We begin with a 64-residue minibinder and its target, N-acetylglutamate synthase, possibly a single domain of it. None of these binders has been made or assayed, so every structure and outcome is a prediction.

The target sequence: MSRSLDGLVLAPVADQAPGQVGTRTRFTYHERDGEVWAEYAGGDVVRGHLVGTREGDRLDFRYVQLKQDGTTSSGHCVSAVVVLSDGRVRLEESWEWESQTGSGTSVVEQVTEHSP

The starting design: MDEEELRRAFLEVAREMGVPEELAERVFKEFMNSYHPMAGYTEEELREYMRAVIRRYLERLRRQ

Folding the sequences together gives this model.
């Protein structure tokens, strides 16, 4: 079953290990009729936006962000939507800068609003 | 930072930690497979993250 991203908040998993110093960047996702977008900010990113499409469990989007020094950077990302055994959403991302050289992978997971 | 700038910074951090360059290059690949381009790391946060990646990799090697 396809899980809607609308209203979900996700955070990078690489920065969630106990005792790690990391960013507090969070992505607020929205989804409607195969359209996907999100807002984010944190650290050197003053304001970030992504927009794209969803087909099944595959996202294809571009992101653009304003940095603290007043410059912008942008890229392209293809993500796989995975539903974890506890019902949380995980996005497995293959990203590529378009404003500069570089590509890689990353993972974000849904953050729970309340602890049980 | 673009990939080459990230690589230079990573190799510098690895050298400061006593990691041979050949090993550091392998660890850098692992770093790029977890680095999030939208997370907005400051320079200080980025260096600390690089150290953490290197530490975890070295810990895994000690268990082999």

The binder has three helices, and the loop between the second and third makes much of the contact. There, Tyr35 and Pro37 lean on target Trp95, His36 hydrogen-bonds to target Glu93, and Met38 nestles among target Phe27, Tyr40 and Tyr63. The end of helix 2 forms backbone hydrogen bonds with target Thr105, the N-terminus holds the target loop around Gln100, and helix 3 rests on target Ala14 and Val21. Each trial alters the best design so far, which we call the template.

## Trial 1: M1L+Y35W

Met1 hydrogen-bonds through its backbone to target Gln100, while Tyr35 lies against target Trp95. The pair comes out far behind in the prediction, with no reliable placement of the binder. A bulkier ring may crowd the tryptophan, but we cannot separate the two substitutions.

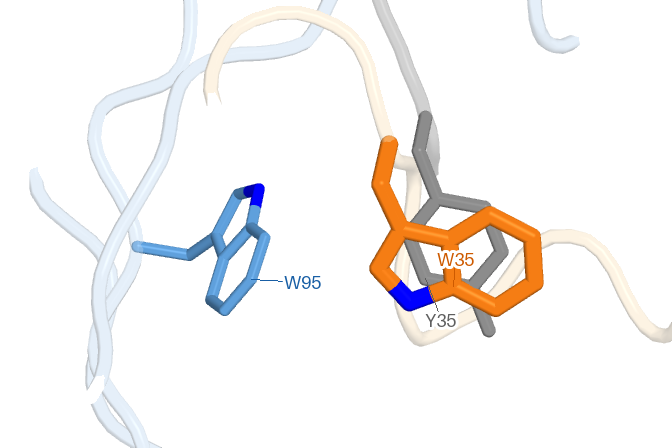
Y35W beside target Trp95, with the old side chain gray, the new one orange and the target blue. Dashes in these pictures mark polar contacts in a single prediction; the text counts only contacts that most of the models share.

## Trial 2: H36L+G40F

Besides bonding to target Glu93, His36 touches target Pro12, Phe27, Ser106 and Val108. Gly40 pairs its backbone with that of target Asp44. The calculation strongly disfavors this variant and settles on no convincing complex. Glycine allows turns that phenylalanine resists, so loop strain is one possibility.

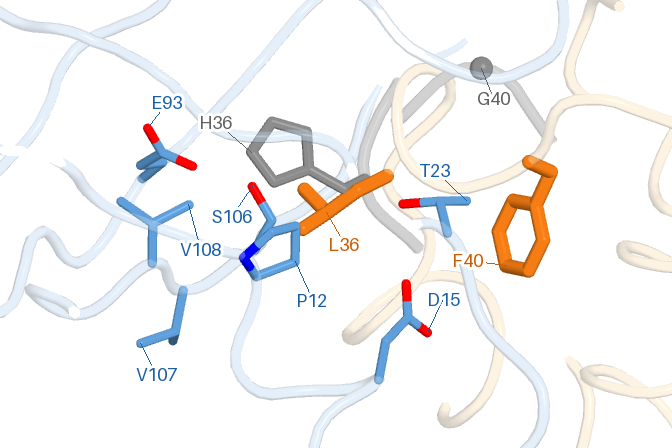
H36L+G40F laid onto the earlier pose, near target Pro12, Thr23, Glu93 and Ser106.

## Trial 3: H36N+E45D

The same histidine now becomes asparagine, and Glu45 in helix 3, which grazes target Gly22 and Thr23, is shortened. This design comes out ahead in the prediction and becomes the template. Asn36 keeps only target Ser106, and Asp45 remains marginal, but binder Tyr49, Val53 and Arg56 now reach target Gln16. Perhaps the smaller side chains let helix 3 settle closer.

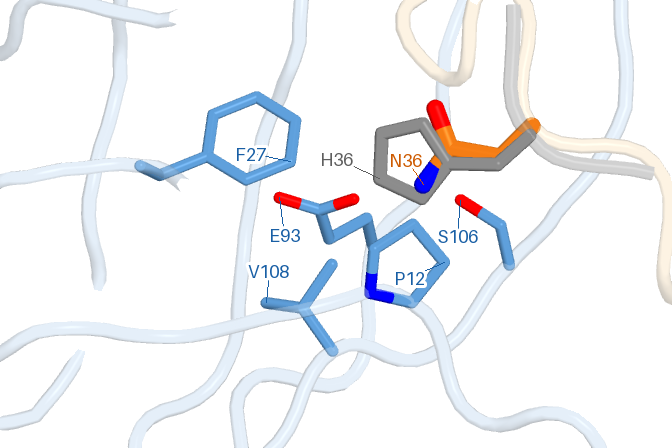
H36N among target Pro12, Phe27, Glu93, Ser106 and Val108.

## Trial 4: N33H+N36T

Asn33, in helix 2, bonds through its backbone to target Thr105, and Asn36 sits on target Ser106. Replacing both is heavily disfavored by the calculation. His33 adds a hydrogen bond to Thr105, yet Thr36 shifts to target Pro12, and binder Val53 and Arg56 leave target Gln16. The extra bond apparently cannot repay that rearrangement.

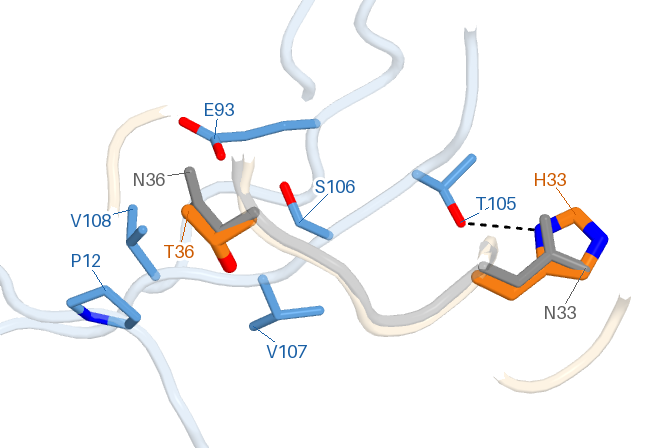
N33H+N36T with target Pro12, Glu93, Thr105 and Ser106.

## Trial 5: P37Y+T42F

In the central loop, Pro37 lies against target Trp95 and Trp97, and Thr42 touches target Asp44. With aromatics at both positions, the design falls far behind in the prediction. It has no dependable pose, possibly because proline's compact, rigid ring shapes the loop.

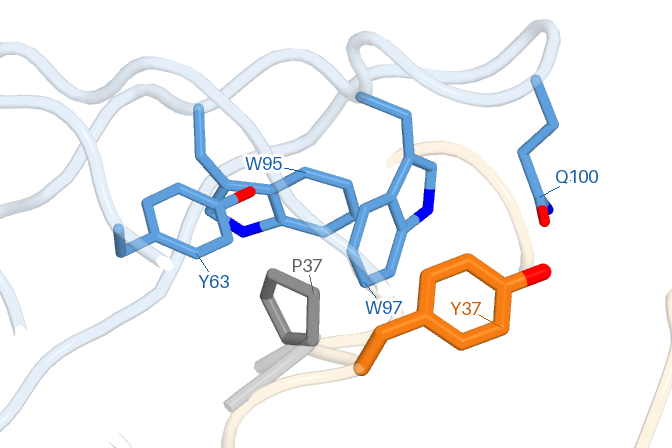
P37Y near target Tyr63, Trp95, Trp97 and Gln100.

## Trial 6: P37T+R56V

Pro37, whose backbone also bonds to target Gln65, changes here with Arg56, a helix 3 contact for target Gln16. The result is strongly disfavored by the calculation. The binder sits differently, with Thr37 at target Asp15 and Val56 on the target strand around Glu93. Again, losing proline may unsettle the loop.

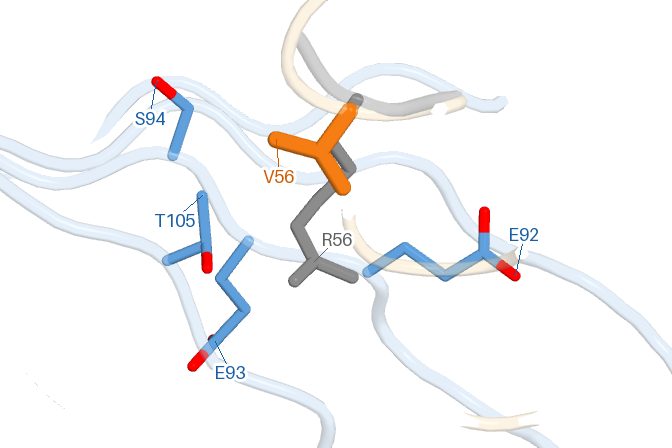
R56V by target Glu92, Glu93, Ser94 and Thr105, with the old binder laid onto the new pose.

## Trial 7: L6I+S34K

Leu6 in helix 1 brushes target Trp97, and Ser34 in helix 2 pairs backbones with target Thr105. The prediction puts this variant far behind. Ile6 remains peripheral, while Lys34 trades the backbone bond for contact with target Gln16. The N-terminus also releases target Gln100 and Thr101, losses that seem to outweigh new contacts along helix 2.

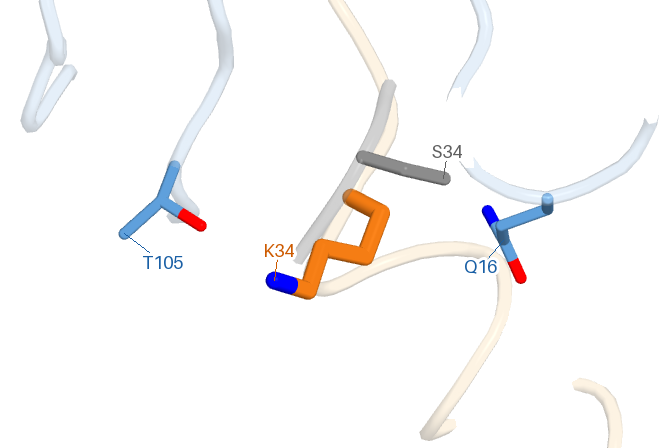
S34K with target Gln16 and Thr105.

## Trial 8: M38V+Y49T

Met38 occupies the aromatic pocket of target Phe27, Tyr40, Phe61 and Tyr63, while Tyr49 meets target Gln16. Shrinking both leaves the design far behind in the prediction, without a trustworthy pose. Short, branched valine probably cannot reach where methionine does, though the lost tyrosine ring may matter too.

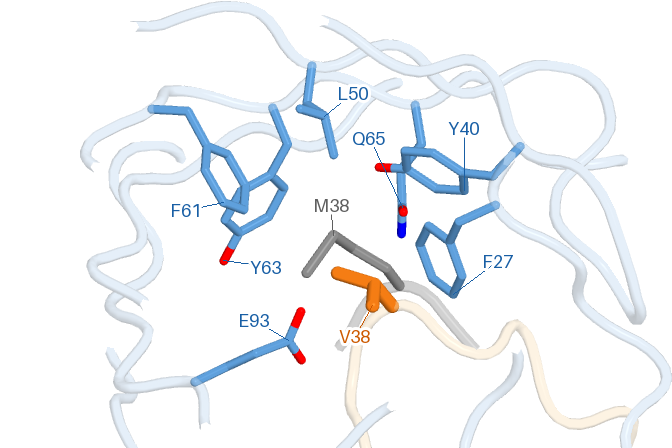
M38V among target Phe27, Tyr40, Phe61 and Tyr63.

## Trial 9: D2T+N33V

Asp2 rests on target Gln100, and Asn33 makes its backbone bond to target Thr105. These substitutions are sharply disfavored by the calculation. No clear binding arrangement emerges, so the contacts cannot tell us why.

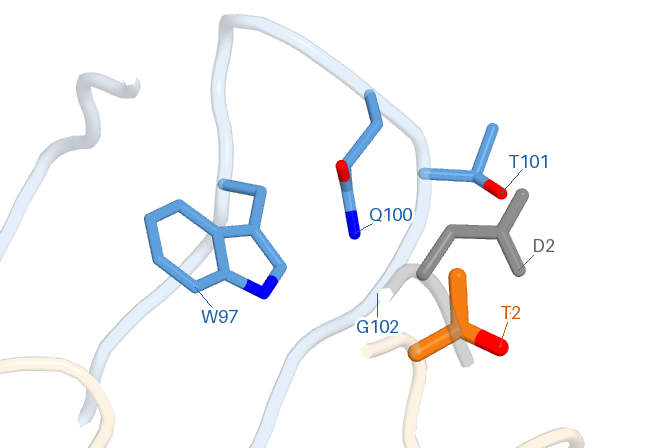
D2T near target Trp97, Gln100, Thr101 and Gly102.

## Trial 10: M38Q+R56A

We return to Met38 in its pocket and Arg56 on target Gln16. This pair comes out behind in the prediction. The binder relocates, leaving Gln38 without a consistent partner and Ala56 on target Glu92 and Glu93. Glutamine has roughly methionine's length, but its polar amide is probably costly to bury among aromatic rings.

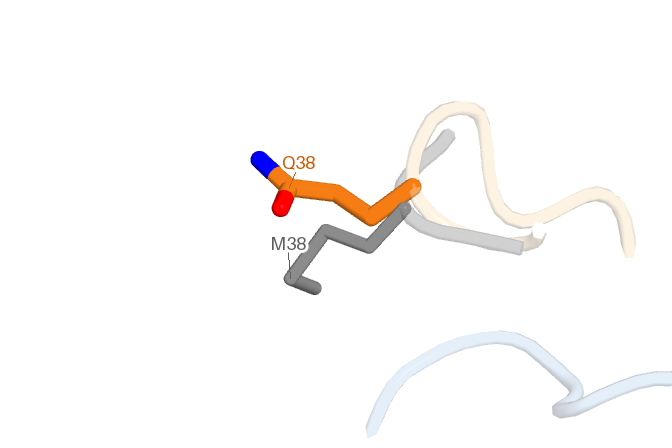
M38Q, with the old binder laid onto the new pose and no target residue near enough to draw.

## Trial 11: S34Q+Y49F

Ser34 holds target Thr105 by the backbone, and Tyr49 leans on target Gln16. The calculation favors this combination, and we carry both substitutions forward. Gln34 keeps the backbone bond, unlike lysine earlier, while also reaching Gln16, and Phe49 moves onto target Ala17. Elsewhere, binder Pro37 gains target Tyr63, and binder Asp45 forms a salt bridge with target Arg24. A longer amide and a less polar ring may both suit this target loop.

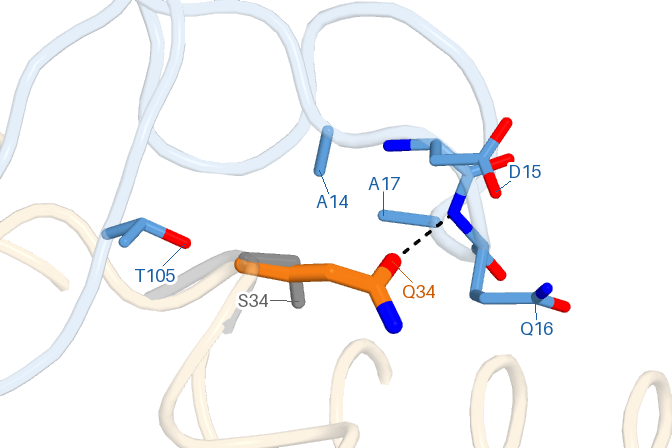
S34Q beside target Ala14, Asp15, Gln16, Ala17 and Thr105.

## Trial 12: D45E+R56A

Asp45 has that salt bridge and touches target Val21, whereas Arg56 now only skims target Gln16. The prediction is about level, so the template stays. Glu45 gives up the bridge for target Gly22, and binder Ala39 and Tyr41 pick up target Thr23. Either the bridge contributes little or these gains offset it.

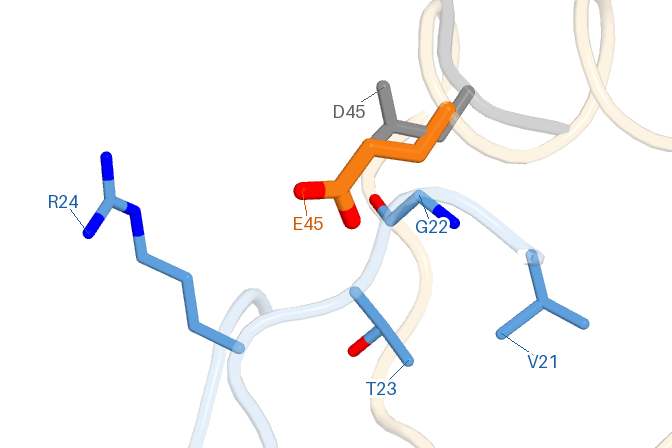
D45E with target Val21, Gly22, Thr23 and Arg24.

## Trial 13: N33T+R56A

Asn33 currently bonds to target Thr105 through both backbone and side chain, while Arg56 stays at the edge of target Gln16. The calculation finds little to choose between variant and template, and the template stands. Thr33 retains just the backbone bond, Ala56 has no lasting contact, and the salt bridge disappears. Those side-chain interactions look dispensable.

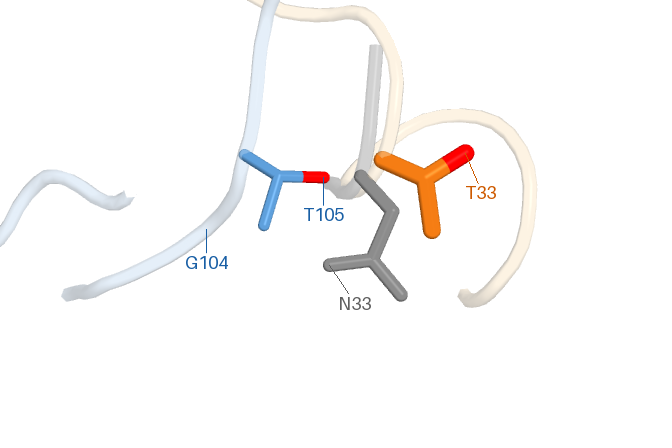
N33T beside target Gly104 and Thr105.

## Trial 14: N33T+T42I

The same substitution at target Thr105 now accompanies one at Thr42, which scarcely reaches target Asp44. Together they come out ahead in the prediction, giving a new template. Ile42 lies on target Gly43, and binder Glu3, Glu30 and Gln34 gain target Ser103, Gln16 and Ala14 respectively, although the salt bridge goes. The previous trial hints that isoleucine's nonpolar surface helps, but it is never tried alone.

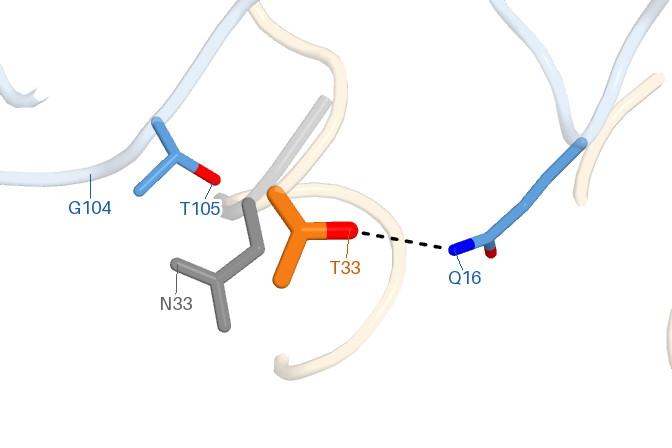
N33T with target Gln16, Gly104 and Thr105.

## Trial 15: M32Y+A39E

Met32 in helix 2 covers target Trp95, and the backbone of Ala39 bonds to target Thr23 and Thr25. Enlarging both is strongly disfavored by the calculation. Tyr32 and Glu39 make side-chain hydrogen bonds to target Ser103 and Thr25, but positions 32 and 34 lose their backbone pairing with target Thr105. The added bulk may pry helix 2 from that strand.

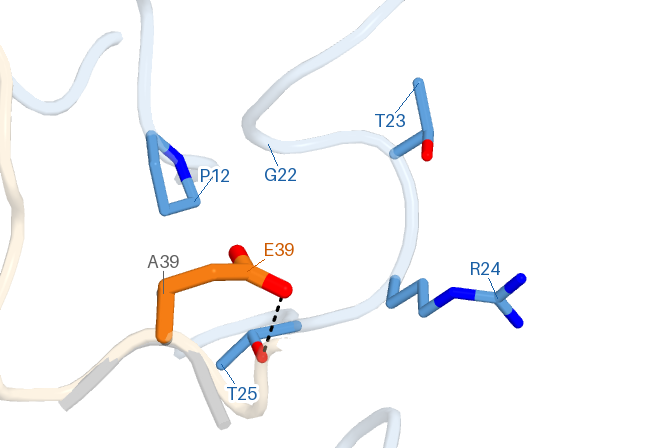
A39E near target Pro12, Thr23 and Thr25.

## Trial 16: D2L+Q34Y

Asp2 touches target Gln100, while Gln34 hydrogen-bonds to the backbones of target Asp15, Gln16 and Thr105. This design lands far behind in the prediction. Leu2 adds target Trp97, and Tyr34 lies on target Gln16 and Ala17, but glutamine's hydrogen bonds are gone. Nonpolar contact seems a poor replacement here.

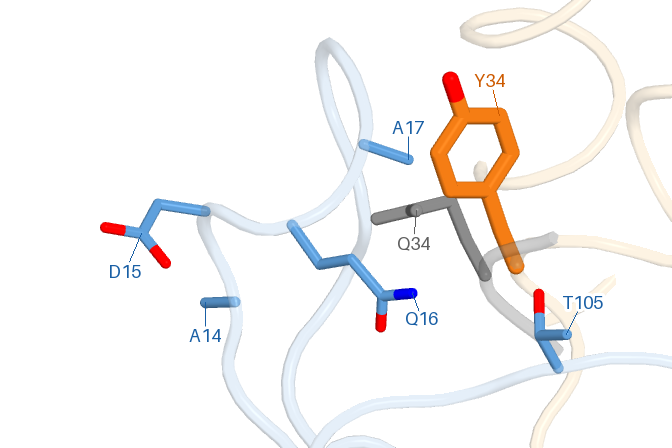
Q34Y with target Asp15, Gln16, Ala17 and Thr105.

## Trial 17: Y35I+A52S

Tyr35 both rests on and bonds to target Trp95, and Ala52 in helix 3 meets target Gln20. The calculation disfavors the pair by a wide margin. Ile35 makes only glancing contact, Ser52 finds no regular partner, and binder Met32 loses Trp95 too. Tyrosine's flat ring may organize this patch.

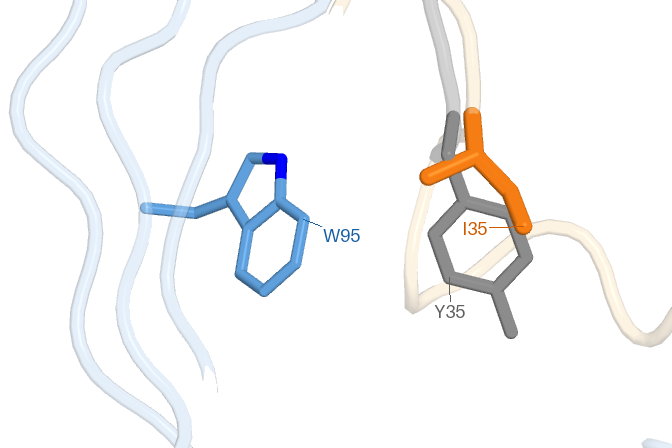
Y35I beside target Trp95.

## The resulting design

The best design overall comes from trial 14. It carries N33T+S34Q+H36N+T42I+E45D+Y49F and comes out far ahead of the start in the prediction, with a confidently modelled interface.

Its sequence: MDEEELRRAFLEVAREMGVPEELAERVFKEFMTQYNPMAGYIEEDLREFMRAVIRRYLERLRRQ

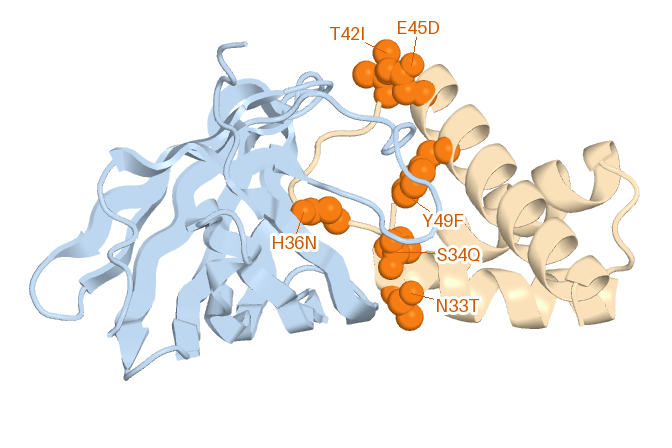
The whole final complex, with the target pale blue, the binder pale orange and side chains that differ from the start as orange spheres.

So what does this target want? Because substitutions come in pairs, lessons about single positions are inferences. The predictions favor a binder loop with Tyr35 and a rigid Pro37 against target Trp95, a flexible, nonpolar Met38 in the aromatic pocket, asparagine at 36, and small residues at 39 and 40. Around that core, they favor a hydrogen-bonding glutamine at 34, hydrophobic side chains at 42 and 49, backbone pairing with target Thr105, and an N-terminus seated by target Gln100.

Binder positions 45 and 56 look more tolerant, and 33 accepts asparagine or threonine. The predictions argue against shortening Met38 or making it polar, replacing Pro37, adding bulky rings to the loop, and gaining side-chain contacts at the expense of backbone hydrogen bonds.